The target is a protein from Alphaproteobacteria that contains an IS116/IS110/IS902 transposase C-terminal domain; the sequence used here may be just one domain of it. The site runs along a long helix that mixes hydrophobic and charged side chains, then extends onto a loop and neighboring helices.

Target sequence: MRQQEKNRLADGSEGWQESIRRMIEAFDREIATCEATIRDLVRSRAELRRLEALLRSIPGIGPVAATTLLALMPELGRLSPKQIAALAGLAPFARDSGRFRGQRSILGGRKRVRDALYMGALAAIRHCPRFKTFFQTLRDAGKPFKLALVAVSRKLLVTANAVIRDQIPFHA

The starting design is a 63-residue minibinder with two helices: MAKKAYKFAKEQFKIAKDIFKEAKKNGNILDLIIVLYFLRILRRILKIMLEFEKKEEEKKKDK

The predicted pose of the binder on its target:
């Protein structure tokens, strides 16, 4: 009883936490709506649905990674393996001056692609013997773990480029 | 510090919602992904702020 009265009297402090929690909940709802909107757009367009299925045939490439590649790498299937790998690693994006008003400048461009491919590489070396053997060969040659995974990430991107170019699902 | 970060996140949330509406209207998947990651970053900032506010409340209770 007295503790409840003290909490009520300190309501400003608890109100602040509640304000933050309510804001987090608003973000959660908007994030879920955005995710659903992306999913619906991909599913409603037969070409995008087909391209997503092709990308997901690659070990380690899940729905989020596939959608990320389609949205952030429109060049997939249209460039040489060397060009697509260079673009993912080095492509600059246009930047607005200052703050977060320039939403394109905060995307980080191909960094989101690299991050998705790195996570895909971790999955690929666990679930695909060909990628595991490639990874292990680099490790046996003395490459650090992270550098070997970056090499697998590049191979996944080149694979994604070929799958989209040829319109043929991945074959292990 | 927390108050400034909260106000910033609230302002950016309004901007993100406007961008989301335009991207949805145009079927622009690229802009939708941009908004998604932007919202996720801001949410992470708010979660860090919540943990900070919990620690400040614990300090008050220890007095």
């Amino acid at each position: 009883m007295r503790q409840q009265e003290k909490n009520r009297l300190a309501d400003g402090s608890e109100g602040w936490q509640e304000s933050i929690r309510r804001m987090i909940e608003a973000f959660d709802r908007e994030i879920a709506t955005c995710e659903a909107t992306i999913r619906d757009l991909v599913r409603s367009r037969a070409e995008l649905r087909r391209l997503e299925a092709l990308l997901r045939s690659i070990p380690g490439i899940g729905p989020v990674a596939a959608t990320t590649l389609l949205a952030l790498m429109p060049e997939l299937g249209r460039l040489s393996p060397k060009q697509i790998a260079a673009l993912a690693g080095l492509a600059p994006f246009a930047r607005d001056s200052g703050r977060f008003r320039g939403q394109r400048s905060i995307l980080g461009g191909r960094k989101r692609v690299r991050d998705a491919l790195y996570m895909g590489a971790l999955a690929a070396i666990r679930h695909c013997p060909r990628f595991k053997t490639f990874f292990q060969t680099l490790r046996d040659a003395g490459k650090p773990f992270k550098l070997a995974l970056v090499a697998v990430s590049r191979k996944l991107l080149v694979t994604a480029n070929a799958v989209i170019r040829d319109q043929i699902p991945f074959h292990a | 510090m927390a108050k400034k970060a909260y106000k910033f996140a609230k302002e950016q949330f309004k901007i993100a919602k406007d961008i989301f509406k335009e991207a949805k209207k145009n079927g622009n998947i690229l802009d939708l992904i941009i908004v998604l990651y932007f919202l996720r970053i801001l949410r992470r900032i708010l979660k860090i702020m919540l943990e900070f506010e919990k620690k400040e409340e614990e300090k008050k209770k220890d007095k």

All structures and binding outcomes here come from computation, and none has been measured. Each design makes substitutions in the running best, which at first is this starting sequence.

The first design carries L46Q and K47N, both in the binder's second helix. Judged against the running best, its predicted hold on the target is neither firmer nor looser. Glutamine lies against the target's M23, I24 and F27 just as leucine does, while the shorter asparagine only grazes target I24. A polar side chain seems acceptable at 46 if it can cover that patch. Neither substitution is kept.

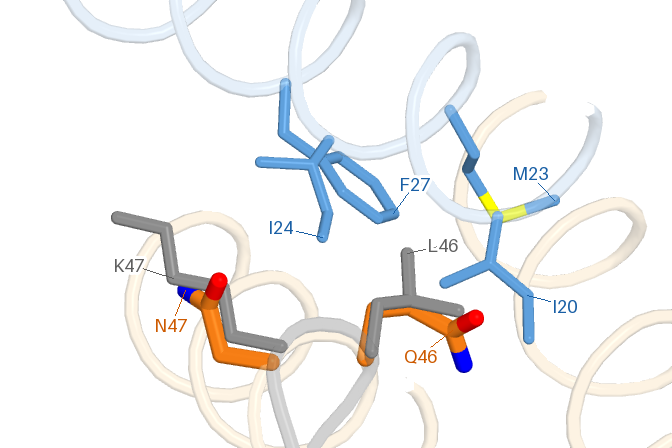
L46Q and K47N beside target I20, M23, I24 and F27, with old side chains in gray, new ones in orange and target residues in blue. Here and below, any dashes link polar atoms that lie close in one sampled model; a bond that most other predictions lack is treated as absent in the text.

Next come F8Y and I34F. This binder is predicted to bind about as strongly as the running best. Position 8 has no lasting contact with either side chain. At 34, isoleucine just brushes the target's R104, whereas phenylalanine settles against L72, R104 and L107. The extra contact brings no evident benefit, and the running best stands.

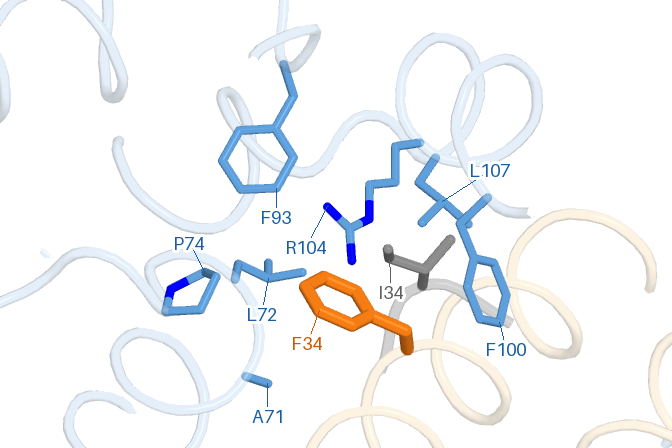
I34F with target residues including L72, R104 and L107.

Introduce L42K and L50M, and the model shows no real shift in binding. Lysine still meets the target's F27, plausibly through the hydrocarbon part of its side chain. Methionine keeps leucine's contacts with target I20, R21 and I24 but misses Q17. The pair is set aside.

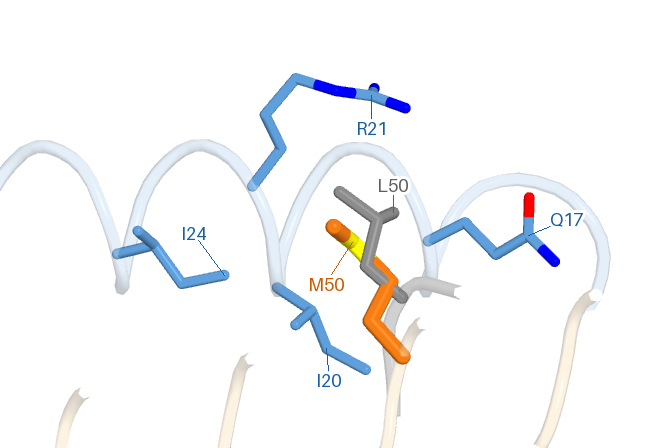
L50M with target Q17, I20, R21 and I24.

With L42I and L46H, the predicted hold is looser than the running best's. Isoleucine still touches the target's F27, but histidine gives up M23 and F27 and sits against I20 and I24. The binder's Y6 and M49 also lose target I20. A rigid polar ring may cover this patch less well than leucine or flexible glutamine, though L42I could share the blame. Both are dropped.

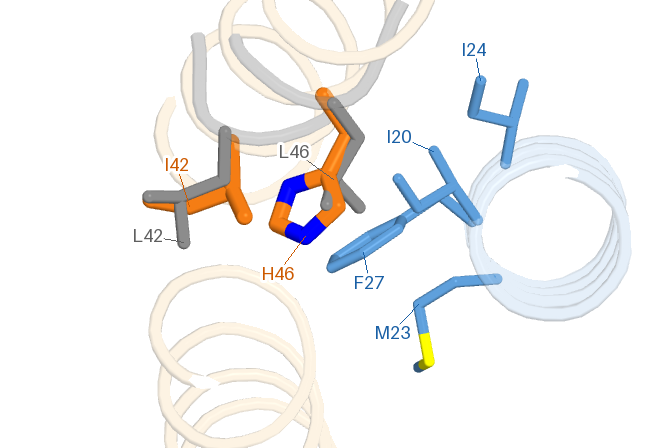
L46H and L42I with target I20, M23, I24 and F27.

The design with K54E and K60L is expected to match the running best. Reversing the charge at 54 turns a glancing approach into a salt bridge with the target's R21, while position 60 stays clear of the target. An exposed salt bridge competes with water, which may be why it adds so little. Neither change carries forward.

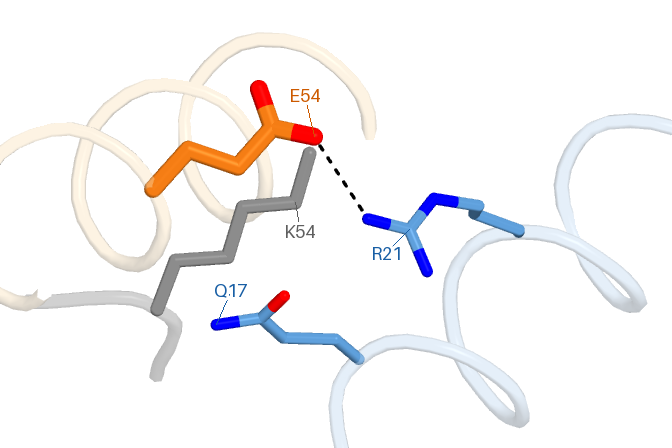
K54E with target Q17 and R21.

Make F13H and E57D, and predicted binding stays about level. Histidine keeps the target's F27 and E30 but loses M23 and A26. Aspartate retains the hydrogen bond to target S13, adds one to Q17 and no longer sits near the like-charged E14. These effects may cancel, or may all be small. The running best is unchanged.

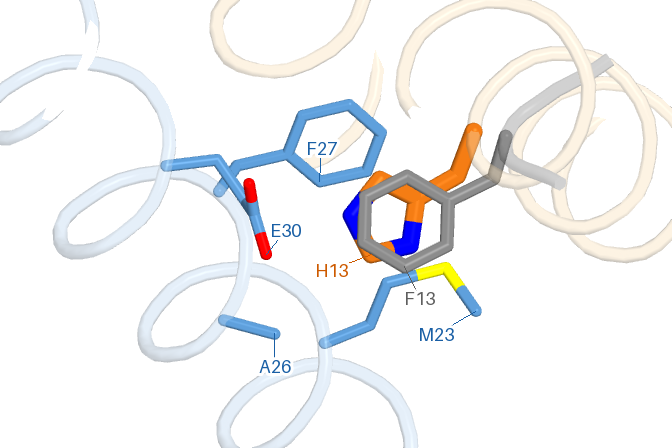
F13H with target M23, A26, F27 and E30.

F20T with E53V gives a modelled hold much like the running best's. Threonine abandons phenylalanine's contacts with the target's T33, C34 and T37, and valine stays against W16 without the backbone hydrogen bond to Q17. Meanwhile the binder's L36, Y37 and R40 all reach target V64, which might offset the losses. This pair is not kept.

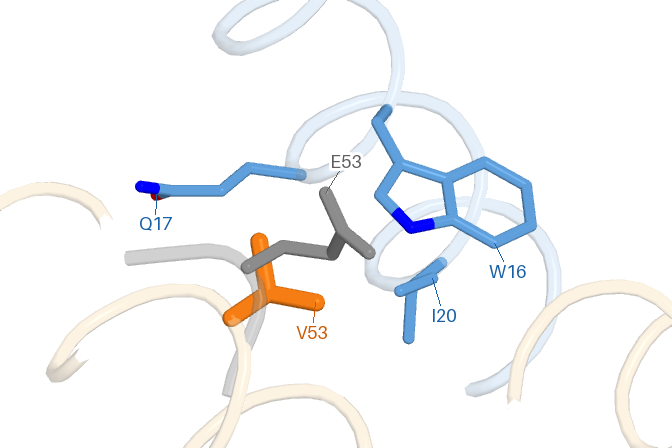
E53V with target W16, Q17 and I20.

Now take K10S and I29L. This binder is predicted to bind more strongly than the running best. Serine in the first helix mostly withdraws from the target's M23. Leucine, at the start of the second helix, keeps target L41 and also reaches A71, and the binder's Y37 gains T68. Leucine's shape may fit better between the target's helices, but the two substitutions cannot be separated. This becomes the running best.

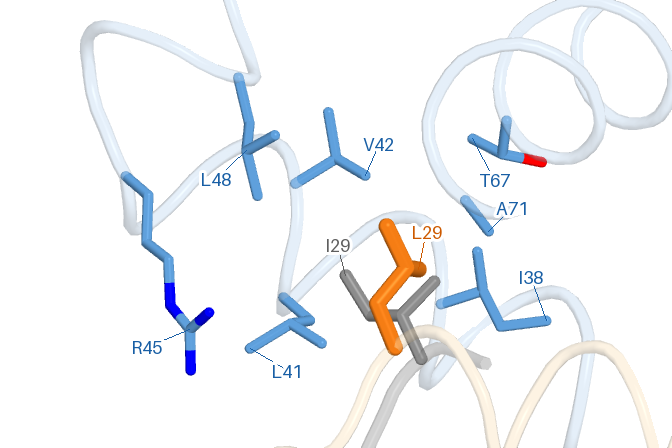
I29L with target residues including I38, L41, L48 and A71.

Add L32V and L39I, and what the model gives is a decline in binding. Valine keeps the target's T37 and I38 and adds C34, while isoleucine touches F27, E30 and I31 as leucine does. The binder's L36 loses target I38, but the contacts offer no clear explanation. Both new residues branch at the beta carbon, which could suit these particular helical positions poorly. They are discarded.

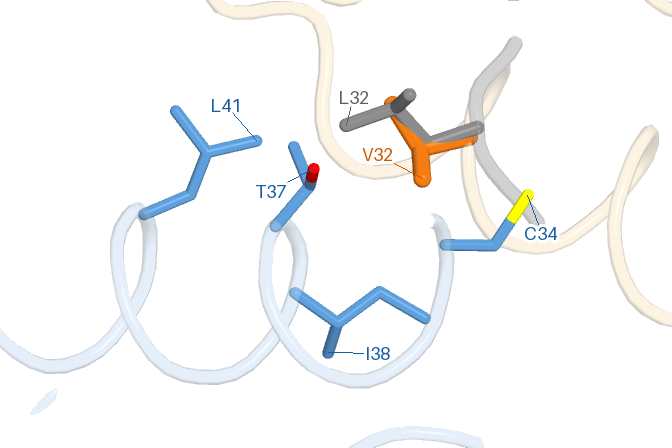
L32V with target C34, T37, I38 and L41.

Against the running best, K24Q with L46M has about the same predicted grip. Glutamine rests on the target's T37 as lysine does. Methionine covers target M23, I24 and F27, losing only I20, which fits the idea that a flexible side chain can stand in for leucine at 46. The running best stays.

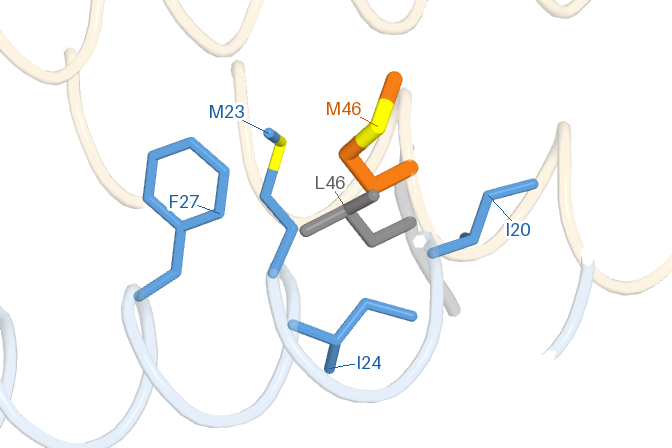
L46M with target I20, M23, I24 and F27.

The next design pairs I34R with L36F, and it is expected to bind more strongly than the running best. Arginine, like isoleucine, only skims the target's L107. Phenylalanine keeps target I31, C34, E35 and I38 and extends to V64, while the binder's L29 gains L48. A ring spanning the gap between target helices is the more visible explanation, although arginine may contribute. Both are carried forward.

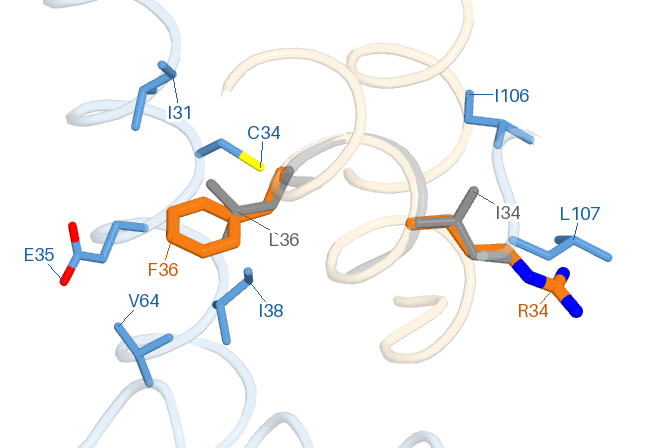
L36F and I34R with target residues including I31, C34, I38, V64 and L107.

Introduce I33V and L39F, and the prediction is an improvement in binding. The smaller valine keeps the target's A71 and L72 but releases I38 and T67. Phenylalanine meets the same target F27, E30 and I31 as leucine, and the binder's F13 regains M23. Perhaps the ring offers a broader face than leucine or isoleucine, or valine eases crowding near the binder's F36; the contacts do not settle it. This is the new running best.

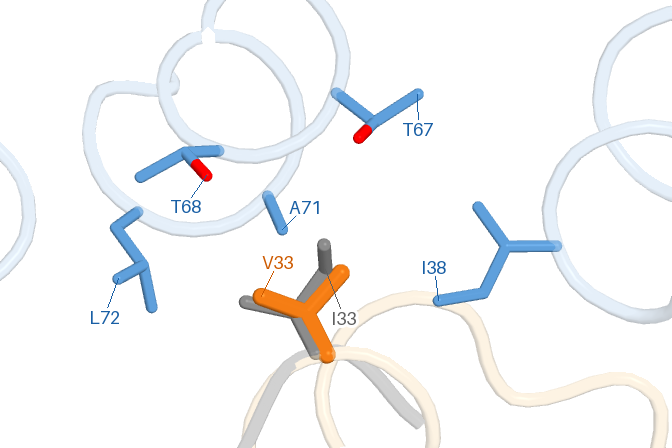
I33V with target I38, T67, A71 and L72.

With A2I and L50E, the computed hold is neither firmer nor looser. Isoleucine makes fresh contact with the target's W16 and I20. Glutamate stays against target I20 and trades Q17 and R21 for I24, forming no salt bridge. Added hydrophobic contact at this end brings no net gain in this pairing, and neither substitution is adopted.

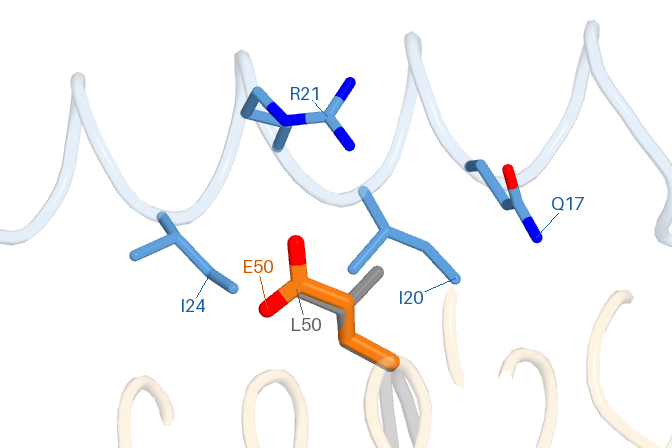
L50E with target Q17, I20, R21 and I24.

A binder with F13L and F20Y is predicted to be on a par with the running best. Leucine keeps only the target's F27, losing M23, A26 and E30. Tyrosine preserves the ring contacts with target T33, C34 and T37 and adds a hydrogen bond to T37, while the binder's K17 forms a salt bridge with E30. The first helix again seems forgiving. The running best remains.

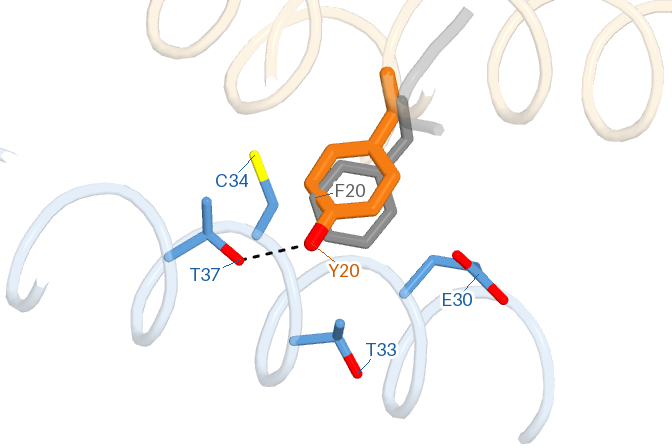
F20Y with target E30, T33, C34 and T37.

Try L50R and E57R, and modelled binding hardly moves. Arginine at 50 lies along the target's I20 and I24, much as glutamate does, so charge seems to matter little there. Arginine at 57 replaces hydrogen bonds to target S13 and Q17 with a salt bridge to E14, formerly a like-charged neighbor. Neither is retained.

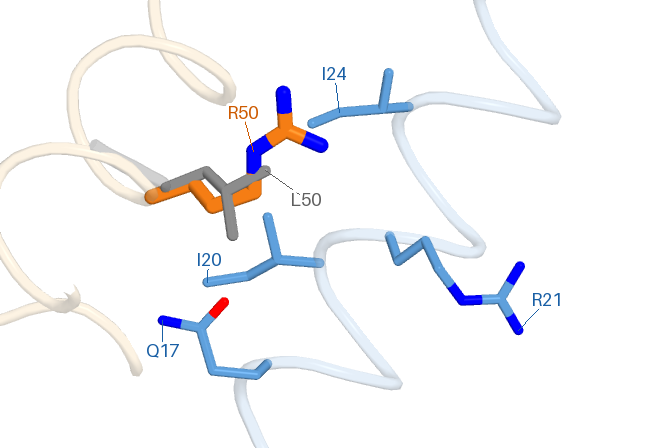
L50R with target Q17, I20, R21 and I24.

L50E together with E53D also leaves the predicted hold about where it is. Glutamate again meets the target's I20 and I24, and position 53 makes only fleeting contact with either acid. Like-charge approaches to target R21 and E14 disappear without apparent reward, so the running best is kept.

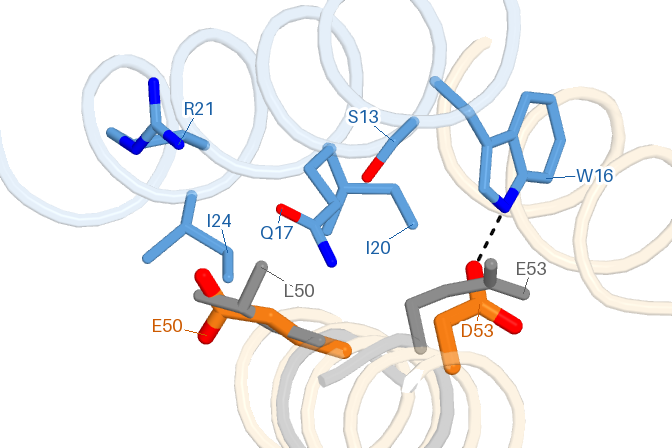
L50E and E53D with target residues including Q17, I20, R21 and I24.

The design with R40K and K60R is computed to bind as strongly as the running best. Both substitutions conserve charge. Lysine leans on the target's I31 as arginine does, and the new arginine at 60 reaches a hydrogen bond with target S13, apparently too peripheral to matter. Neither goes forward.

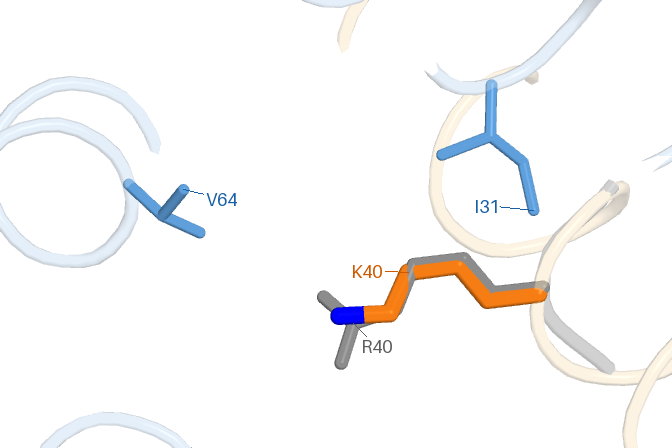
R40K with target I31 and V64.

Combine F13L with F36L, and the prediction is a decline in binding. Leucine at 13 again keeps only the target's F27, and leucine at 36 loses V64. Salt bridges from the binder's K17 to target E30 and from its R40 to E35 do not make up the difference. Since F13L is tolerated alongside F20Y, losing the ring at 36 is the likelier cause, consistent with the earlier predicted gain when it arrives. Both are rejected.

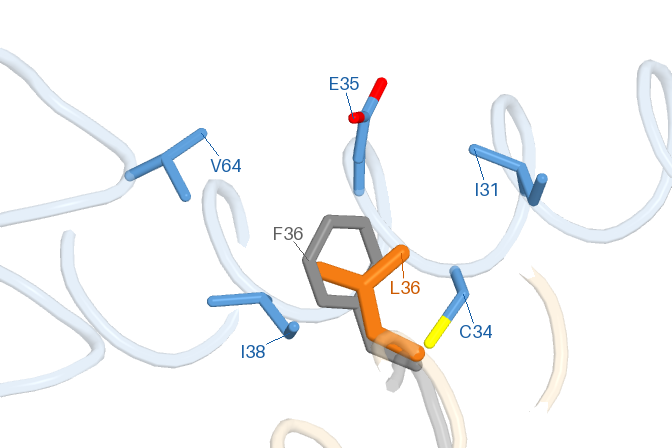
F36L with target I31, C34, E35, I38 and V64.

The overall best design carries K10S, I29L, I33V, I34R, L36F and L39F. It is predicted to bind far better than the start, and its interface is modelled with confidence.

Final sequence: MAKKAYKFASEQFKIAKDIFKEAKKNGNLLDLVRVFYFFRILRRILKIMLEFEKKEEEKKKDK

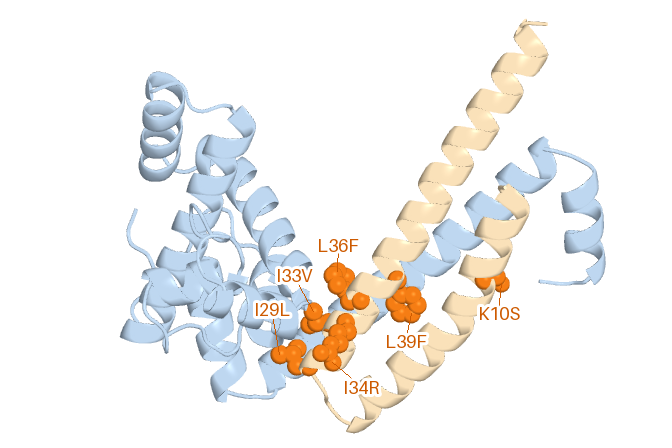
The final complex, with the target in pale blue, the binder in pale orange and side chains that differ from the start as orange spheres.

What the predictions favor for this target is well-fitted hydrophobic packing from the first half of the binder's second helix. The best-supported choice is phenylalanine at 36, spanning the target's I31, I38 and V64. Around it, the predictions favor leucine at 29 against target L41, L48 and A71, valine at 33 against A71 and L72, and phenylalanine at 39 against F27 and I31. Each arrives with a partner substitution, so individual credit is uncertain, as it is for the accompanying S10 and R34.

Binder position 46 appears to need a side chain that covers the target's M23, I24 and F27, as leucine, methionine and glutamine do. The binder's Y6 against target W16 and its R43 salt bridge to D28 persist from start to finish, but are never varied. Binder positions 13, 20 and 50 are more permissive, and new salt bridges or hydrogen bonds at 54, 57 and 60 bring no predicted gain. The changes to avoid, on these predictions, are L42I with L46H, L32V with L39I, and probably any return to leucine at 36.